The target is an ABM domain-containing protein.

Target sequence: MTARATTHPATDGMRATVAWWELAGTGHTAESMRDYLRGEAVDRFSGIEGLRLKIWISDPATERWGAVLLWESAEAAARPLPPRAAELIGRPPVQHTVFDVEAVVEGRYADAALAGRGALWEAVP

Starting minibinder sequence: SDEDNAEFIPALLEDLEGMSAEELEDLIEDSREALRRVDARRPSSSAGRRRQRQLIQRLVNILYYARYMLAKKTGDFFFFN

The predicted pose of the binder on its target:
């Protein structure tokens, strides 16, 4: 049985989180955070229920490091997660914002896992 | 007019920093229950749906930063990332 959503419901619950830290003054860089990613983070996040996708991102020029996460629901987006980044960095993220997902399009390399998701396809009241 | 997110997070963190671990635990539990109730609503108007989304975003952020602050106070980062 697939985990794909059935027909387009009246409300798609998918959410996106964008979060980042400012690493200046912490003793960490985007490069040093790769040790965290190699050691444990990727494996820990691959099994989290309700998480469809996590993309770690950085901009070394501004010393920012963070992630974009795609969640099945607002409840999933609000769940406690295994902690590491904030503990390791020593401060909370300076940006943490949850967005409605308006639409997802998968490019040339798509599988069908995300196709048709998003608020764009919700019934108009 | 509610919060600009850039100004909301520092103000929220300041408020949370003044709370005890017990107060943070109560806030987390209350916010989790509020989120469940708000998320379960099915508003019939666009204004109602906008209000629901705004409340959800606020509650998610309260939960995130309250859990961070609790972990900081207790030294236990088991559930925070």
């Amino acid at each position: 049985m697939t985990a794909r959503a059935t027909t387009h419901p009246a409300t798609d619950g998918m959410r996106a989180t964008v979060a980042w830290w400012e690493l200046a003054g912490t003793g960490h860089t985007a490069e040093s955070m790769r040790d965290y990613l190699r050691g444990e983070a990727v494996d820990r996040f691959s099994g989290i229920e309700g998480l469809r996708l996590k993309i770690w991102i950085s901009d070394p020029a501004t010393e920012r490091w963070g992630a974009v996460l795609l969640w099945e629901s607002a409840e999933a987006a609000a769940r406690p997660l295994p902690p590491r980044a904030a503990e390791l960095i020593g401060r909370p993220p300076v940006q943490h914002t949850v967005f409605d997902v308006e639409a997802v399009v998968e490019g040339r390399y798509a599988d069908a896992a995300l196709a048709g998701r998003g608020a764009l396809w919700e019934a108009v009241p | 007019s509610d919060e600009d997110n850039a100004e909301f997070i520092p103000a929220l963190l300041e408020d949370l920093e003044g709370m005890s671990a017990e107060e943070l635990e109560d806030l987390i539990e209350d916010s989790r229950e509020a989120l469940r109730r708000v998320d379960a609503r099915r508003p019939s108007s666009s204004a109602g749906r906008r209000r629901q989304r705004q409340l959800i975003q606020r509650l998610v952020n309260i939960l995130y930063y309250a859990r961070y602050m609790l972990a900081k106070k207790t030294g236990d980062f088991f559930f925070f990332n």

All structures and outcomes here are computed predictions rather than measurements, and real binding may differ.

## Step 1

L13→V/D39→E/F79→I on the binder: predicted binding goes down against the starting design, which remains the running best. L13, on helix 1, rests against target P92, while D39 on helix 2 and F79 in the C-terminal loop only graze target A74 and P80, respectively. The variant cannot be placed reliably on the target. A shorter valine may fall short of P92, but the three effects cannot be separated.

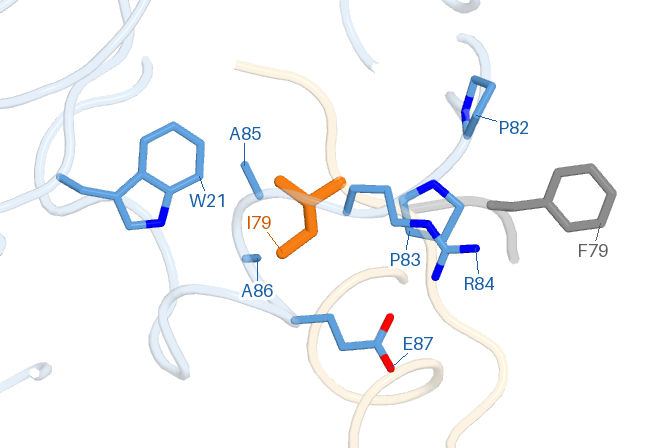
F79→I overlaid on the earlier pose, with the old side chain gray, the new one orange, and target residues including P82, P83 and R84 blue. These views use one predicted model apiece and draw its polar contacts as dashes; the description keeps to bonds found in a majority of the models.

## Step 2

Benchmarked against the running best, the F77→W variant ranks higher for predicted binding and is carried forward. This binder loop position lies against target P83 and E87 both before and after. Since the partners are unchanged, the larger indole probably covers the proline ring and the glutamate's carbon chain more fully.

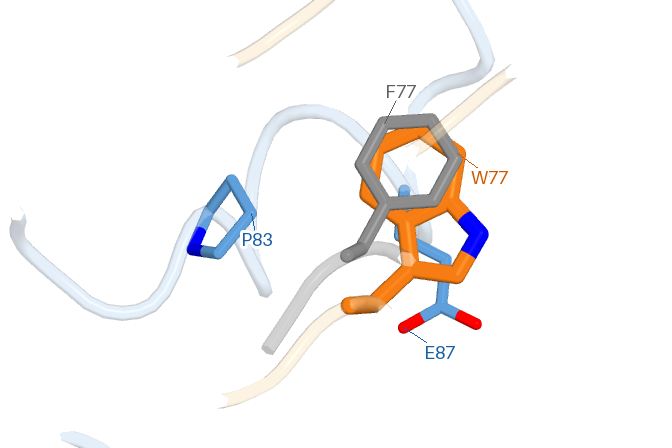
F77→W beside target P83 and E87.

## Step 3

For N61→D/R67→E, the predicted effect on binding is unfavorable, and the running best stands. Both positions are on binder helix 3. N61 hydrogen bonds to the backbone and side chain of target H96; R67 bonds to the backbone of target A78 and leans on P80. No dependable pose emerges for the variant. Carboxylates cannot donate hydrogen bonds as the original side chains can, which may explain the loss.

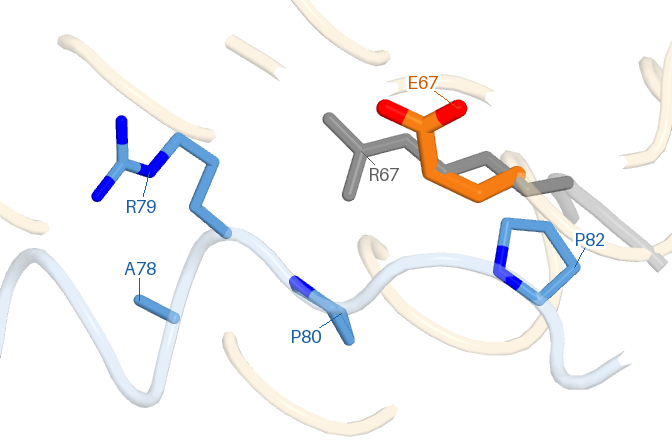
R67→E with target A78, R79, P80 and P82.

## Step 4

Y64→Q/R67→Y/W77→L on the binder: modelled binding drops below the running best, and the set is discarded. On helix 3, Y64 lies against target P93 and H96; Q64 keeps H96 and hydrogen bonds to the target backbone at A77, A78 and R79. Y67 meets target R79 and P80 but gives up the bond to A78, and L77 keeps target E87 while losing P83.

Binder V60 and L63 gain contacts with target A77 and A78, respectively. Even so, the new interactions seem not to repay the lost ones, notably the aromatic cover on the prolines.

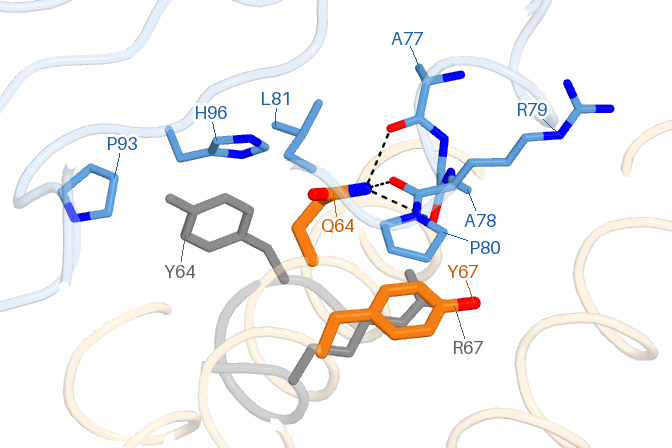
Y64→Q/R67→Y with target A77 through L81, P93 and H96.

## Step 5

Compared with the running best, the I9→V/D39→E variant ranks lower for predicted binding and is dropped. Binder I9, on helix 1, skims target V94 and H96, and binder D39 sits at the fringe of target R15, A74 and E75. These light contacts do not explain the decline, and the variant's placement is too uncertain to help.

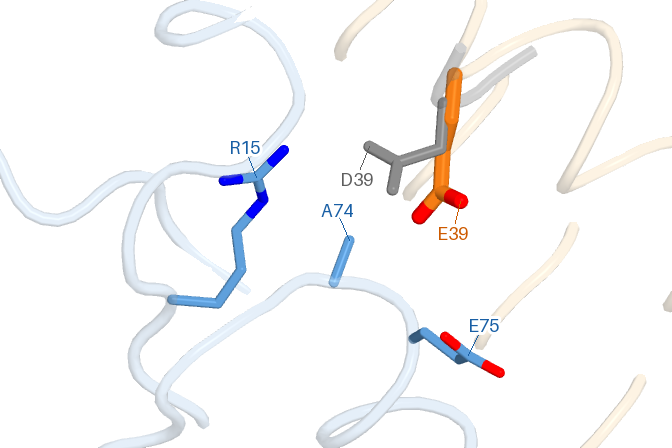
D39→E near target R15, A74 and E75.

## Step 6

The computed effect of I62→T/R67→N/Y68→W on binding is roughly null, so the running best stays. All three are on helix 3, where position 62 has no lasting target contact in either form. N67 exchanges target A78 and P80 for P82, while W68 keeps target R91 and P92 and trades A86 for P82. Binder Y64 and F80 gain contacts, but W77 loses target P83. The gains and losses may cancel.

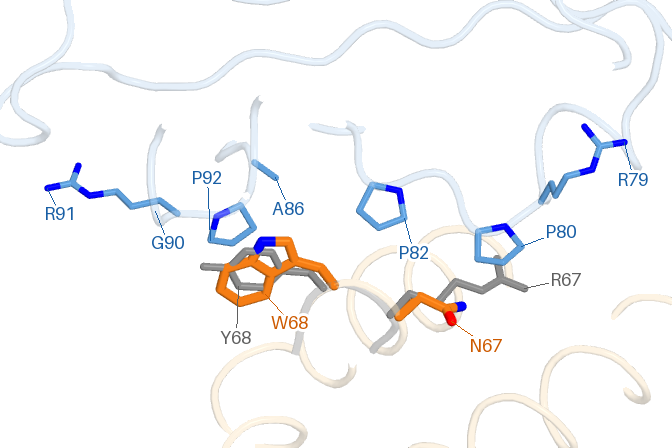
R67→N/Y68→W with target residues including P80, P82, A86, R91 and P92.

## Step 7

L35→F/R67→T on the binder: predicted binding rises above the running best, and both substitutions are kept. On helix 2, L35 hardly reaches target A74 and A78, whereas F35 settles against A74, E75 and A78. T67 retains target P80 but loses the hydrogen bond to A78. The small alanines plausibly leave a shallow surface that suits a phenyl ring, although neither substitution is tested alone.

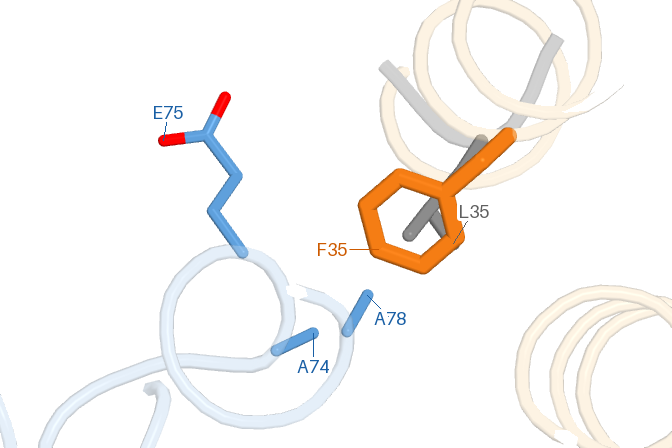
L35→F beside target A74, E75 and A78.

## Step 8

Against the running best, the I9→H/Y64→F/W77→N variant ranks far lower for predicted binding and is set aside. Beforehand, I9 contacts target Q95, Y64 covers target P93 and H96, and W77 covers target P83 and E87. The variant has no trustworthy pose. Two hydrophobic side chains become more polar and the tyrosine loses its hydroxyl, any of which could contribute.

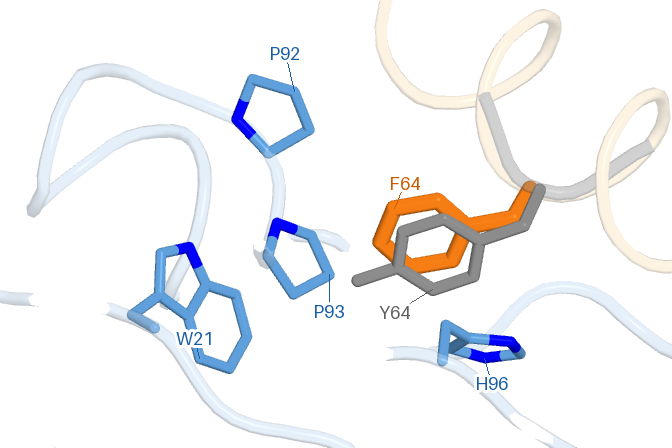
Y64→F with target W21, P92, P93 and H96.

## Step 9

For W77→F/F79→L, the expected effect on binding is unfavorable, leaving the running best unchanged. F77 still meets target P83 and E87, but L79 gives up the contacts that F79 now makes with target P82 and P83. Binder Y68 shifts from target R91 to P83, and binder F78 picks up target R84. Because this reverses step 2, the smaller ring at 77 is a likely contributor.

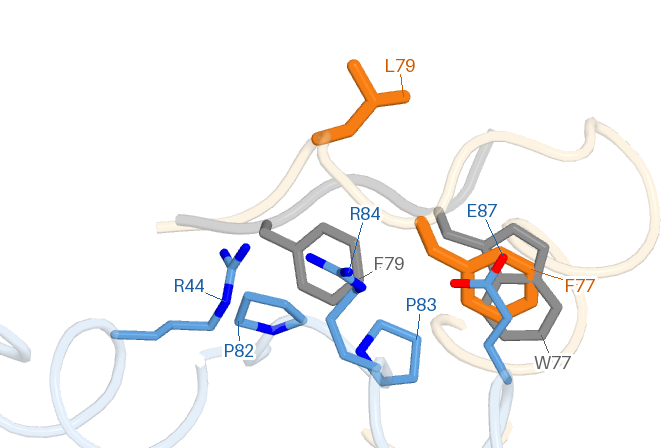
W77→F/F79→L with target R44, P82, P83, R84 and E87.

## Step 10

A6→Q/P10→A/F79→L on the binder: computed binding goes up, and this becomes the running best. On helix 1, Q6 forms a hydrogen bond to target Q95, where alanine had no regular partner. Position 10 has no steady contact either way, though removing a proline may stabilize the helix. L79 again lets go of target P82 and P83, so that loss appears affordable here. Credit belongs to the set as a whole.

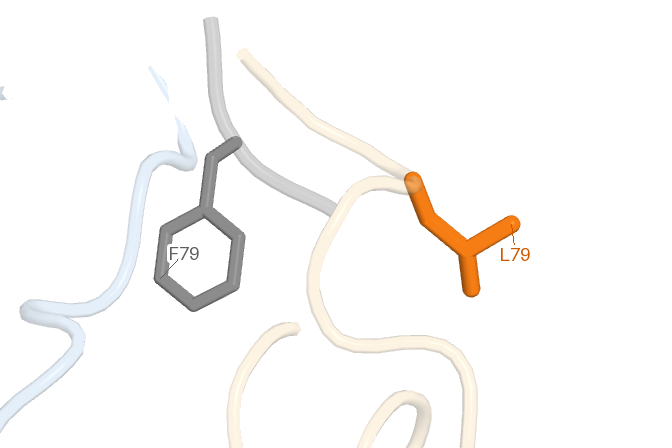
F79→L with the old binder overlaid on the new pose and no target residue near enough to draw.

## Step 11

Benchmarked against the running best, the Q57→L/T67→M/Y68→I variant ranks far lower for modelled binding and is not kept. Along helix 3, Q57 hydrogen bonds to the target backbone at H96 and V98 and touches T97. T67 sits on target P80, and Y68 spans target A86, R91 and P92. The variant's position is unresolved, but leucine cannot hydrogen bond to the strand through its side chain, and isoleucine lacks tyrosine's broad face. Either loss could be costly.

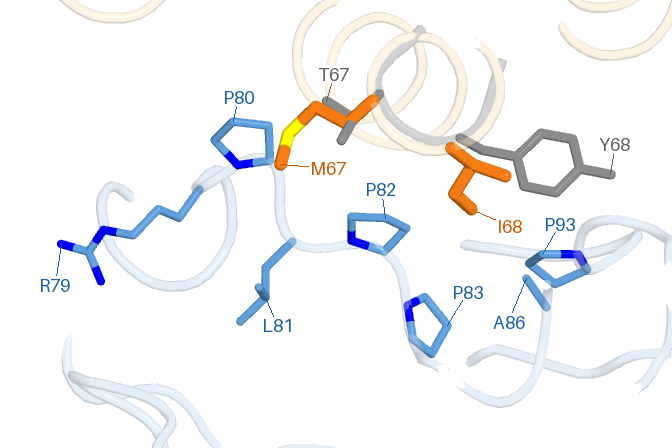
T67→M/Y68→I overlaid on the earlier pose, with target R79 through P83, A86 and P93.

## Step 12

The predicted effect of I28→L/Q57→L/N81→M on binding is strongly unfavorable, and the running best holds. I28, on helix 2, has no consistent target contact, and the terminal N81 only brushes target L81. Again no reliable pose appears. Q57→L is common to this large drop and the previous one, which suggests, without isolating it, that the glutamine's bonds to the target strand matter.

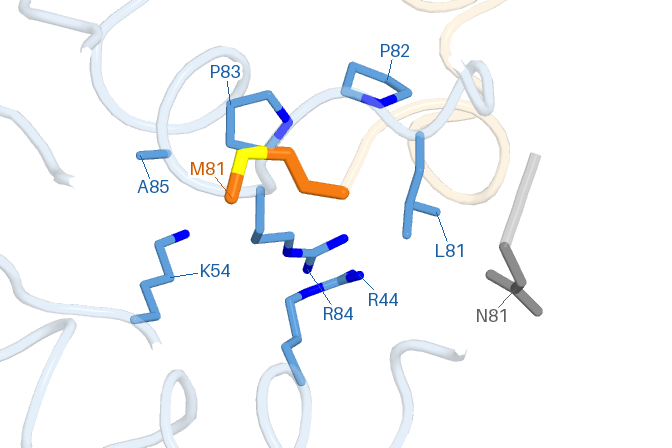
N81→M overlaid on the earlier pose, with target R44, K54 and L81 through A85.

## Step 13

Q6→S/N61→D/Y64→F on the binder: predicted binding falls far below the running best, and all three are discarded. S6 loses the bond to target Q95, and D61 keeps only a faint contact with target H96 in place of hydrogen bonds. F64 retains target P93 and H96 and adds P83.

Elsewhere, binder I9 comes off target Q95 and binder Y65 loses its packing against target P93 and H96, while new contacts form at target L81 and P82. The binder seems to loosen from the strand and lean toward the loop.

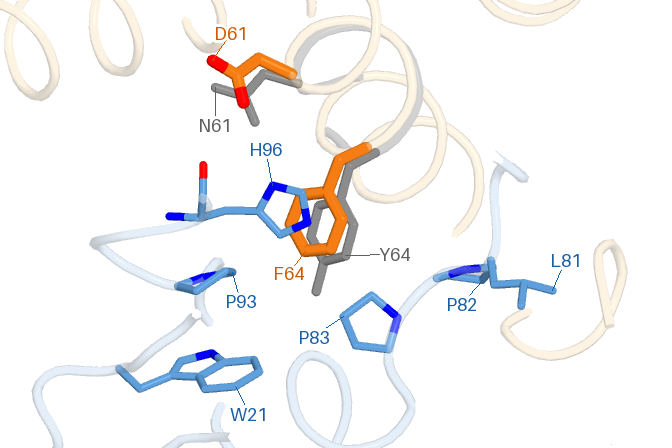
N61→D/Y64→F with target W21, L81, P82, P83, P93 and H96.

## Step 14

Relative to the running best, the F35→D/F78→Y/F80→V variant ranks lower for expected binding and is dropped. Where F35 covers target A74, E75 and A78, D35 merely grazes A78, and its charge may be unwelcome near E75. In the binder loop, Y78 leaves target R84 and just reaches R44, while V80 moves from target P80 to R84. Binder Q6 gains target V94. A cost from losing the ring at 35 would agree with step 7, though the loop substitutions may share the blame.

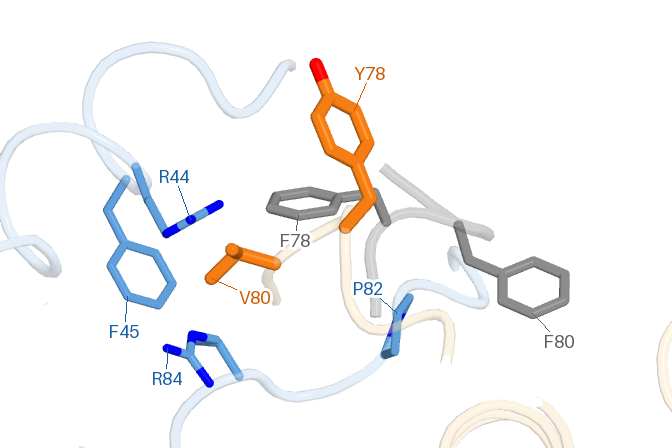
F78→Y/F80→V with the old binder overlaid on the new pose, beside target R44, F45, P82 and R84.

## Step 15

For N5→T, the modelled effect on binding is about null, and the running best keeps N5. On helix 1, the asparagine lightly touches target Q95 and T97, while threonine sits more closely against Q95. Either small polar side chain appears acceptable here.

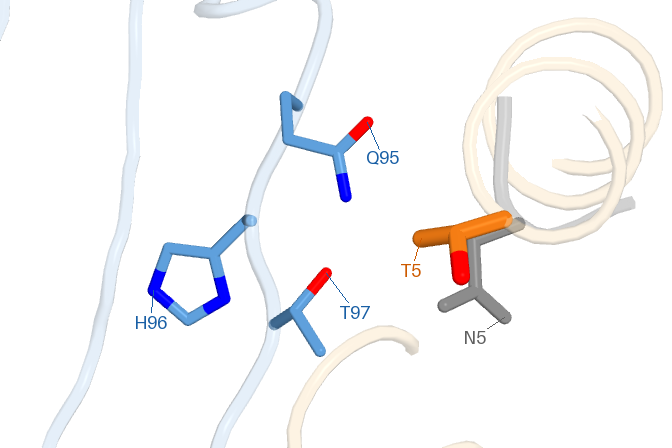
N5→T beside target Q95, H96 and T97.

## Step 16

Y65→F/F80→E/N81→W on the binder: predicted binding improves on the running best, and all three carry forward. On helix 3, F65 keeps target P92, P93 and H96 while giving up tyrosine's hydrogen bond to the P93 backbone. In the tail, E80 only skims target P82, and W81 takes over the contact with target P80 from binder F80. The hydroxyl at 65 seems dispensable in this combination, and an indole may cover the proline better, but the source of the gain is not isolated.

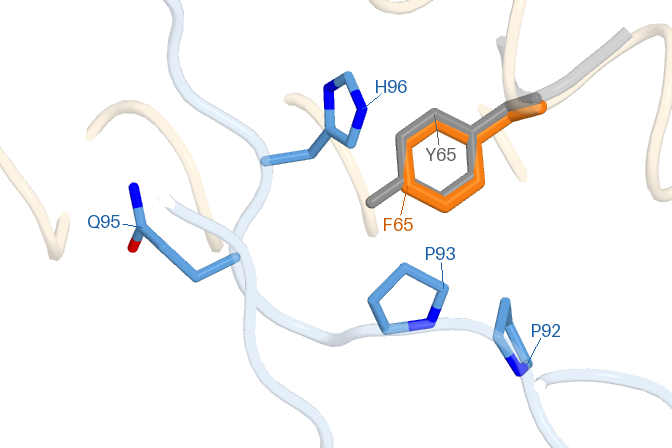
Y65→F with target P92, P93, Q95 and H96.

## Step 17

Compared with the running best, the I9→V variant ranks far lower for predicted binding and is rejected. Binder I9 now fits against target Q95 and H96, whereas V9 makes only glancing contact with target P93 and V94. One extra carbon apparently provides the reach to seat helix 1 on the strand. The same substitution may account for the decline in step 5.

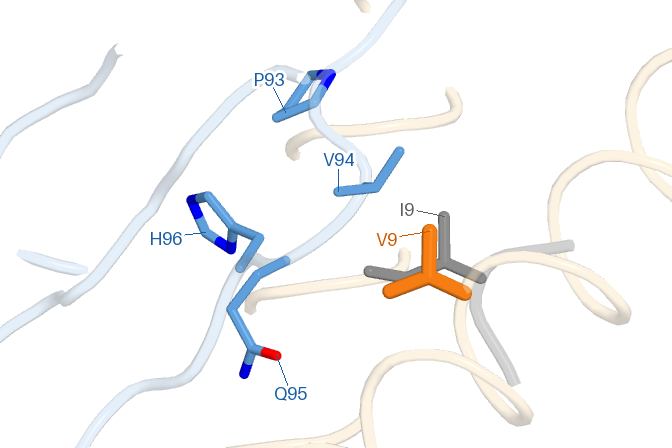
I9→V with target P93, V94, Q95 and H96.

## What the predictions favor

The overall best is the design from step 16, which ranks far above the start for predicted binding and has a confidently modelled interface. It carries A6→Q/P10→A/L35→F/Y65→F/R67→T/F77→W/F79→L/F80→E/N81→W.

Final sequence: SDEDNQEFIAALLEDLEGMSAEELEDLIEDSREAFRRVDARRPSSSAGRRRQRQLIQRLVNILYFATYMLAKKTGDWFLEW

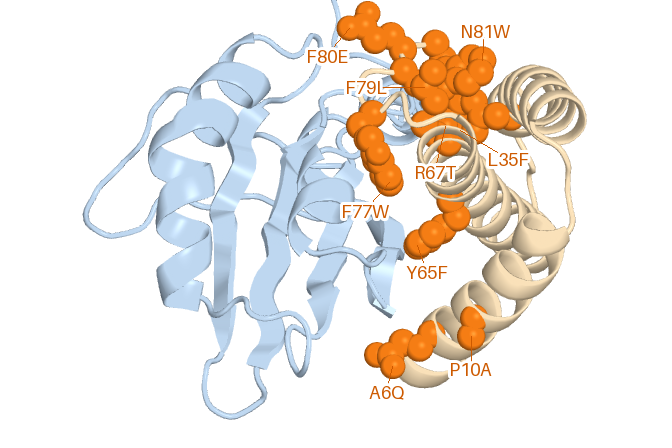
The final complex, with the target pale blue, the binder pale orange and side chains that differ from the start as orange spheres.

Along the target strand from Q95 to V98, the predictions favor neutral amides that can both donate and accept hydrogen bonds. Binder Q57 bonds to the backbone of target V98, N61 to target H96, Q6 to target Q95, and N5 to target Q95 and T97, though threonine serves about as well at 5. Beside them, binder position 9 needs the hydrophobic reach of isoleucine.

Over the target's proline-rich loops, the predictions favor broad aromatic faces: binder Y64 and F65 at target P93 and H96, Y68 at target A86, R91 and P92, W77 at target P83 and E87, and W81 at target P80. Threonine suffices at binder position 67. Around target A78, the nonpolar binder residues F35, V60 and L63 complete the interface.

The clearest preferences, each tested alone, are isoleucine over valine at 9 and tryptophan over phenylalanine at 77. With less certainty, since these came in combinations, the predictions argue against leucine at 57, aspartate at 35 or 61, replacing the tyrosine at 64, and removing the aromatic ring at 77.